Side-chain changes in a minibinder against a Rubrobacter uracil DNA glycosylase superfamily protein

A surface that mixes charged and nonpolar groups poses an awkward chemical problem: a binder must cover the nonpolar parts without depriving neighbouring charges of water or a partner. The site considered here, on a Rubrobacter protein of the uracil DNA glycosylase superfamily, was of this kind, with arginine, lysine and glutamate lying among leucine and proline. All structures and binding effects described here were predicted by computation, and none was measured.

Target sequence: MARRSPARSPEADYRARADRELVGISAAVLASGNPPPSGDPLLGIFVLLGQPVGPRPLEALSLSLHAVGIPDAYVTFTATDQLSRELRLIEPHLLLAVGPDAAREIDDLQHPLRLKDFRDAAPGSPFAWKRNTTGLLLPPLHPALDDDTEKRRFWNAFKTLKSLL

Starting design, an 86-residue minibinder: MKEEEELKEIEKELEKYLKNPPEFIKKLKEAAEKIKDGKKRKKLERYIELLELIYEKIENPYSDRKYRDALFDLAEVIELIEKLLS

Here is the predicted structure of the unmutated complex.
């Protein structure tokens, strides 16, 4: 019946455990030559980006997420070998695949509880990936930075997030 | 609340699988060793690995919502295991 100090809330305990796991994940991602993941691991919103991603595309993505009411989504990258570990930690209610490489990497996991693969989903149309996880396939980020038609396509798919929140 | 009532119902349905998770895992690993079909054995081993992760989340959830989700995942994996072994 021994208890920790009552000054710490259950939410702080959840966050401390998540942050400790993220230290290991971030170290592994950095060792693979990628930027570290960012965002709040307890928010339940997971964004997977294809490589390469520079500061301008990341800033644009951050502004777009903020515009639809998501200030701190968990953002990470393909080709880190950490995706399964990250998905176990985040346990997202909302899983965004940005571009075909991200979609393929998620589908390649062949998660036993998945209901539908990202390759079978229409871009911009939310679907049930798992019982407790909505999936959304977004167009690639880099073309949207360089072309007005692709920018509109990305934004039209992206703003469907408002109806999910 | 409907959510709270649903949680109590699923906990009751899962009671025998929550009582002694290590013993249940051990039984499944022993069953996997006896399966001669390599494809079927590998599939069961993957379900066992997922089951171990689910139990870990039930014991050490990252939020109340994650605890509830882990219970539903447990029910789903058990159904997959039963279907595989039937």

The binder faced the target with its third and fourth helices and the loop between them. Each round changed the binder and compared the result with the incumbent, the best design up to that point.

Round 1. L53H was expected to enhance affinity and became the incumbent. In the binder's third helix, Leu53 had packed against the target's Arg88, and histidine kept that contact. A polar ring may suit an arginine neighbour better than leucine does, although no new interaction appeared to explain the gain.

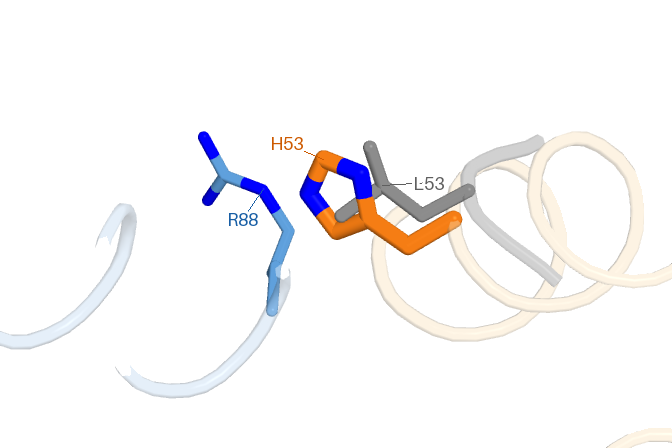
L53H beside target Arg88, with the old side chain in gray, the new one in orange and target residues in blue. Each close-up shows one of several predicted models, with close polar atoms joined by dashes; the text counts only contacts that most of the models share.

Round 2. E76K left predicted affinity essentially unchanged and was not kept. Glu76, in the binder's fourth helix, had formed a salt bridge with the target's Arg131, whereas lysine lay against target Leu113. Binder Asp69 meanwhile gained a hydrogen bond to target Asn132. Either the salt bridge contributed little or the new contacts offset its loss.

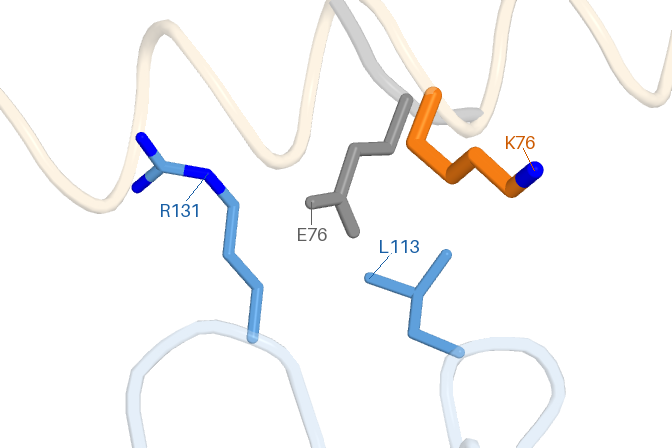
E76K with target Leu113 and Arg131.

Round 3. With R46D, no appreciable change in affinity was expected, and the incumbent stood. From the binder's third helix, Arg46 had hydrogen-bonded to the target backbone at Leu109 and Gln110. The short aspartate made no lasting contact, which suggested that these bonds were dispensable.

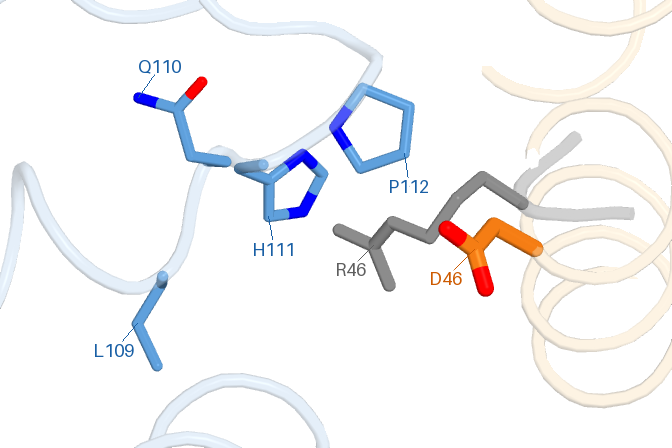
R46D with target Leu109, Gln110, His111 and Pro112.

Round 4. D69E was predicted to be neutral for affinity and was set aside. Both acids packed against the target's Asn132 from the binder's fourth helix. The pose shifted, but the extra methylene brought no evident advantage.

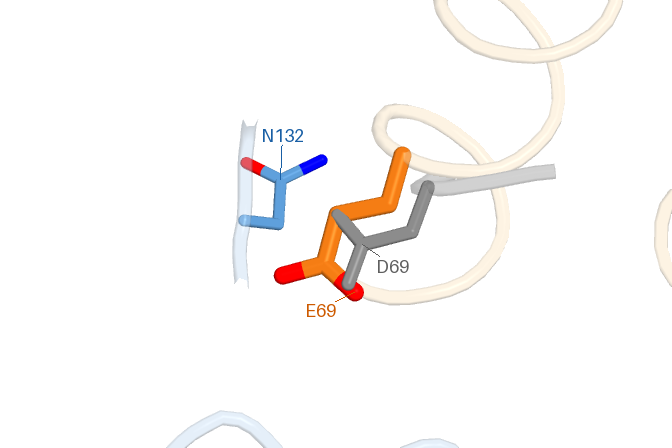
D69E with target Asn132.

Round 5. D73T was expected to reduce affinity and was rejected. Asp73, in the binder's fourth helix, had rested on the target's Leu113 and formed a salt bridge with its Lys130. Threonine, being uncharged, lost the bridge and only grazed Leu113. Binder Leu50 also parted from Leu113, and binder Asp69 from target Asn132, so the aspartate may have steadied the surrounding interface.

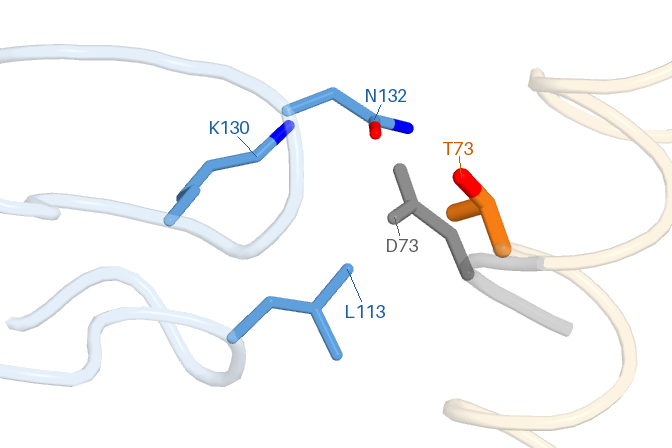
D73T with target Leu113, Lys130 and Asn132.

Round 6. A reduction in affinity was expected for E76Y, which was discarded. The binder's tyrosine exchanged the salt bridge with target Arg131 for packing on target Leu113 and Leu115, while binder Arg65 reached target His93. Because lysine had lost the same bridge without penalty, the bulky ring was the likelier cause, despite its added contacts.

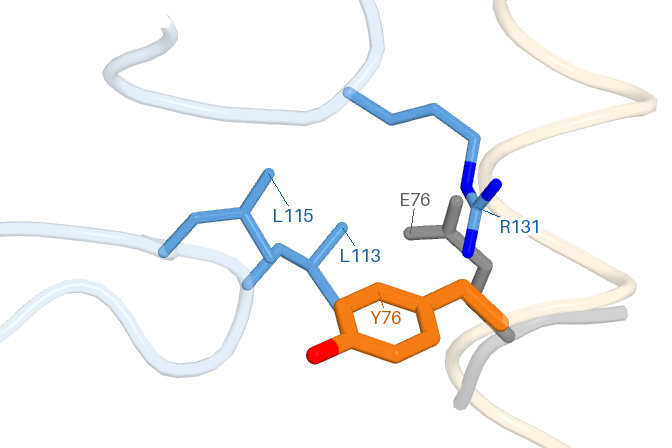
E76Y with target Leu113, Leu115 and Arg131.

Round 7. Together, L50V and K57I were expected to reduce affinity, and neither was kept. In the binder's third helix, Leu50 had covered the target's His111, Pro112 and Leu113; the smaller valine no longer reached His111. Isoleucine at binder position 57 packed on target Arg88 and Glu91 but removed a positive charge beside that glutamate. Either loss could have been responsible.

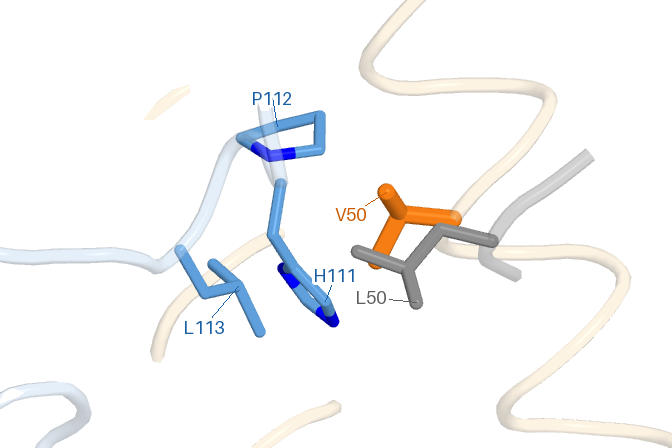
L50V with target His111, Pro112 and Leu113.

Round 8. The pair F72H and E76L left expected affinity about level, so the incumbent remained. In the binder's fourth helix, Phe72 had scarcely met the target's Arg131, whereas histidine packed against it and formed a hydrogen bond. Leucine at binder position 76 still touched Arg131 but could not form a salt bridge. The effects may have cancelled, or both may have been small.

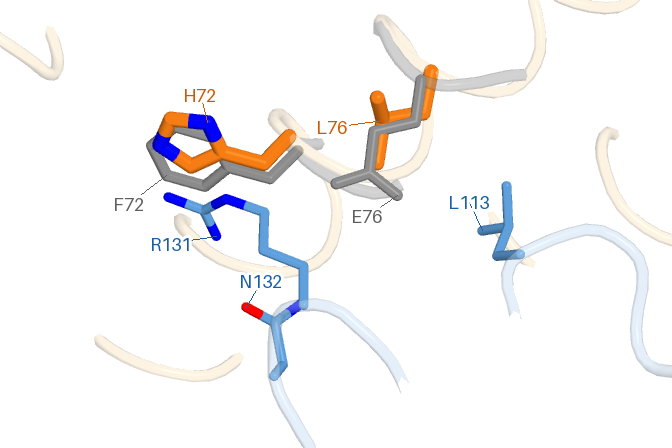
F72H and E76L with target Leu113, Arg131 and Asn132.

Round 9. F72Q with V77I was expected to enhance affinity, and both were carried forward. Unlike the marginally engaged phenylalanine, binder Gln72 packed on the target's Arg131 and hydrogen-bonded to its Asn132, as suits an amide facing a polar loop. Further along the fourth helix, binder Ile77 kept valine's contact with target Leu113 and offered more nonpolar surface. Their separate contributions were not resolved.

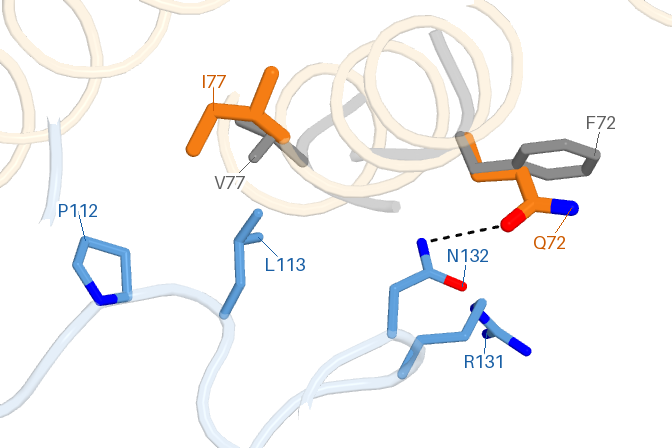
F72Q and V77I with target Pro112, Leu113, Arg131 and Asn132.

Round 10. E76Q had no clear effect on predicted affinity and was not adopted. The binder's glutamine stayed against target Arg131 without the salt bridge, and binder Tyr62 lost contact with target Leu42. The charge at position 76 again appeared optional.

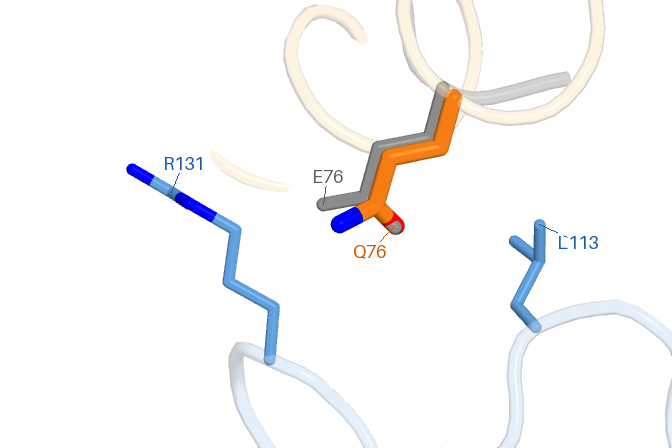
E76Q with target Leu113 and Arg131.

Round 11. An enhancement of affinity was expected from P61A with D69E, which gave a new incumbent. Pro61, in the binder's loop, had only brushed the target's Tyr14, and alanine made no persistent contact. Its neighbours gained, however: binder Asn60 packed on target Arg17, and binder Tyr62 on target Pro10 and Glu11. Binder Glu69 stayed against target Asn132 but lacked the aspartate's hydrogen bond. Removing proline's constraint may have let the loop settle, though D69E had been neutral only in an earlier background and P61A was never tried alone.

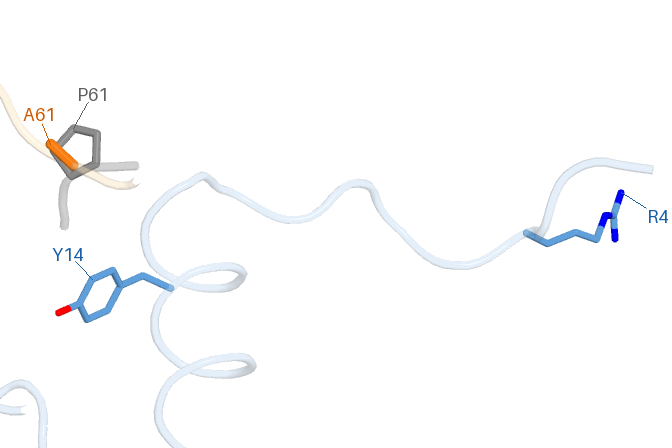
P61A with target Arg4 and Tyr14.

Round 12. L50F and Y62R in combination were expected to reduce affinity sharply and were rejected. Phenylalanine at binder position 50 retained the target's His111 and Pro112 but lost Leu113. In the binder's loop, arginine kept tyrosine's contacts with target Glu11 and Tyr14 but lost Pro10, and binder Asn60 left target Arg17. Packing thus thinned in separate regions, and the penalty could not be assigned to either change.

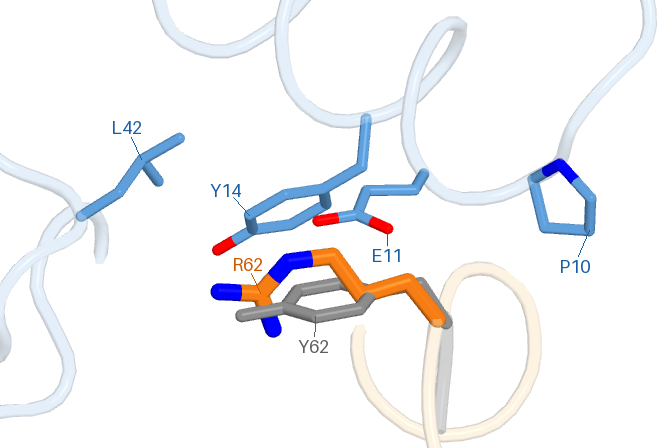
Y62R with target Pro10, Glu11, Tyr14 and Leu42.

Round 13. For K66R, affinity was expected to stay much the same, and the lysine was retained. From the binder's fourth helix, it only skimmed the target's Ile90 and Glu91. Arginine extended to target Tyr14 and Leu42 as well, but just as lightly, which probably explained the indifference.

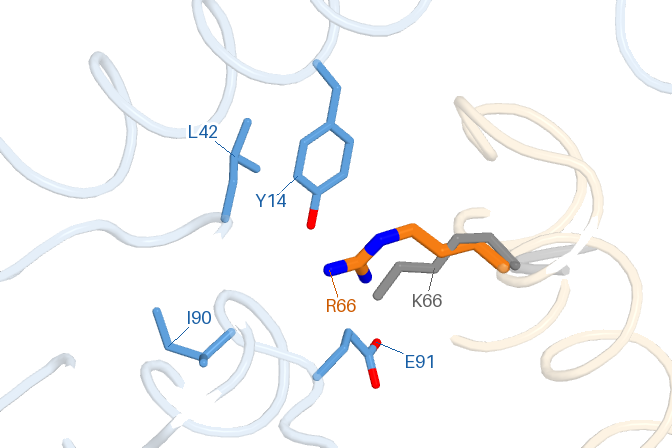
K66R with target Tyr14, Leu42, Ile90 and Glu91.

Round 14. R46Y with Y47L was expected to reduce affinity, leaving the incumbent in place. In the binder's third helix, Tyr46 gave up arginine's hydrogen bonds to the target backbone and packed on target Pro112, which binder Leu47 also touched, as Tyr47 had. Binder Ile77 lost target Leu113. Since R46D had shed the same bonds harmlessly, disturbed packing was the more plausible explanation.

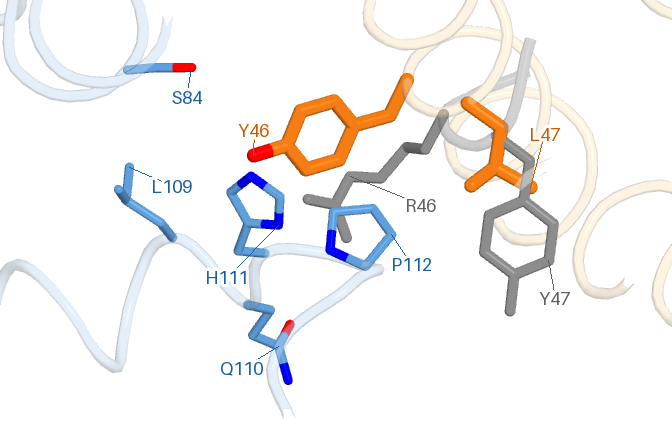
R46Y and Y47L with target Ser84, Leu109, Gln110, His111 and Pro112.

Round 15. A large reduction in affinity was expected from E69Q with L80Q, and both were dropped. In the binder's fourth helix, Gln69 preserved the packing on target Asn132. Leu80 had packed on target Pro112, but its polar replacement made only glancing contact with Pro112 and Leu113. A new salt bridge between binder Lys66 and target Glu91 did not compensate. The lost nonpolar contact was a likely cause, although the removed charge at position 69 could not be excluded.

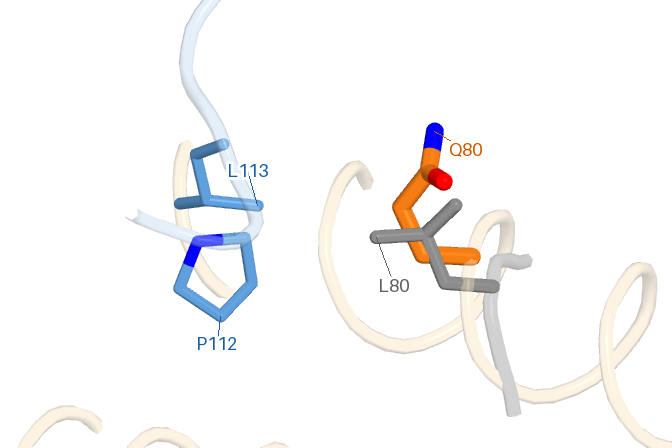
L80Q with target Pro112 and Leu113.

Round 16. K57R was expected to enhance affinity and was adopted. Like lysine, the binder's arginine packed on target Glu91 and formed a salt bridge with it, though it also came near the like charge of target Lys130. Binder His53 gained a hydrogen bond to the backbone of target Arg88, while binder Asn60 packed on target Tyr14 and hydrogen-bonded to Arg17. The broader guanidinium group may have seated this end of the third helix more favorably.

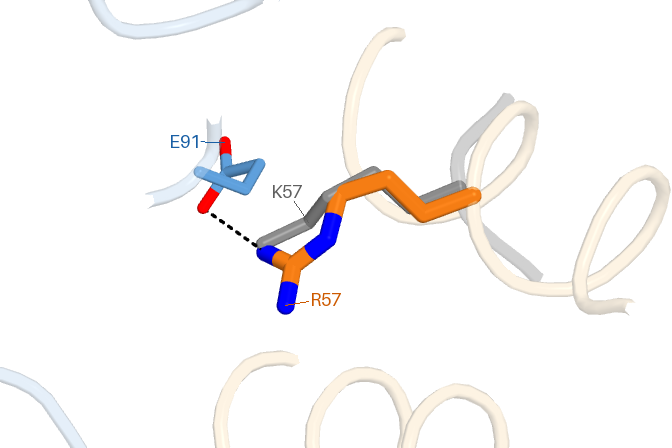
K57R with target Glu91.

The best design overall was that of round 16, carrying L53H, K57R, P61A, D69E, F72Q and V77I. It was expected to have much higher affinity than the starting design, and its interface was predicted with confidence.

Final sequence: MKEEEELKEIEKELEKYLKNPPEFIKKLKEAAEKIKDGKKRKKLERYIELLEHIYERIENAYSDRKYREALQDLAEIIELIEKLLS

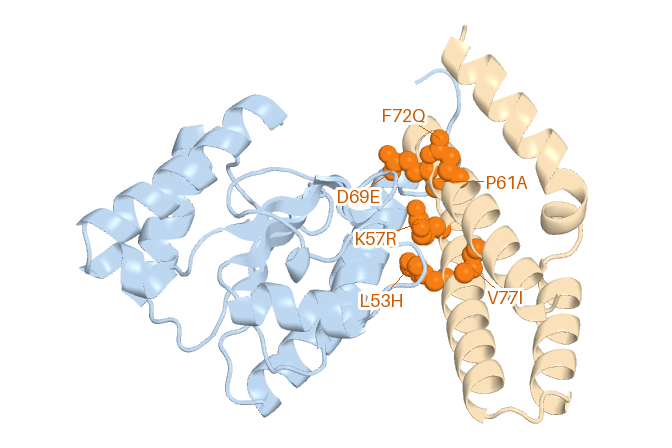
The final complex, with the target in pale blue, the binder in pale orange and side chains that differ from the start as orange spheres.

The predictions favored nonpolar packing around the target's Pro112 and Leu113, supplied by binder Tyr47, Leu50, Ile77 and Leu80, with polar partners alongside. These were binder Asp73 for target Lys130, Arg57 for target Glu91, His53 for target Arg88, and Gln72 for target Arg131 and Asn132. Against the target helix running from Pro10 to Arg17, they favored binder Asn60 and Tyr62 with alanine between them. The preferences at binder positions 47, 50, 61, 62, 72, 77 and 80 rested on paired changes and were correspondingly less certain.

Binder positions 46 and 76 tolerated charge reversal, and position 66 accepted either lysine or arginine. The predictions disfavored replacing the binder's Asp73 with threonine or placing tyrosine at position 76. They also weighed against designs that included a smaller or aromatic residue at 50, a nonpolar one at 57, arginine at 62, a polar one at 80, or the combination of Tyr46 and Leu47.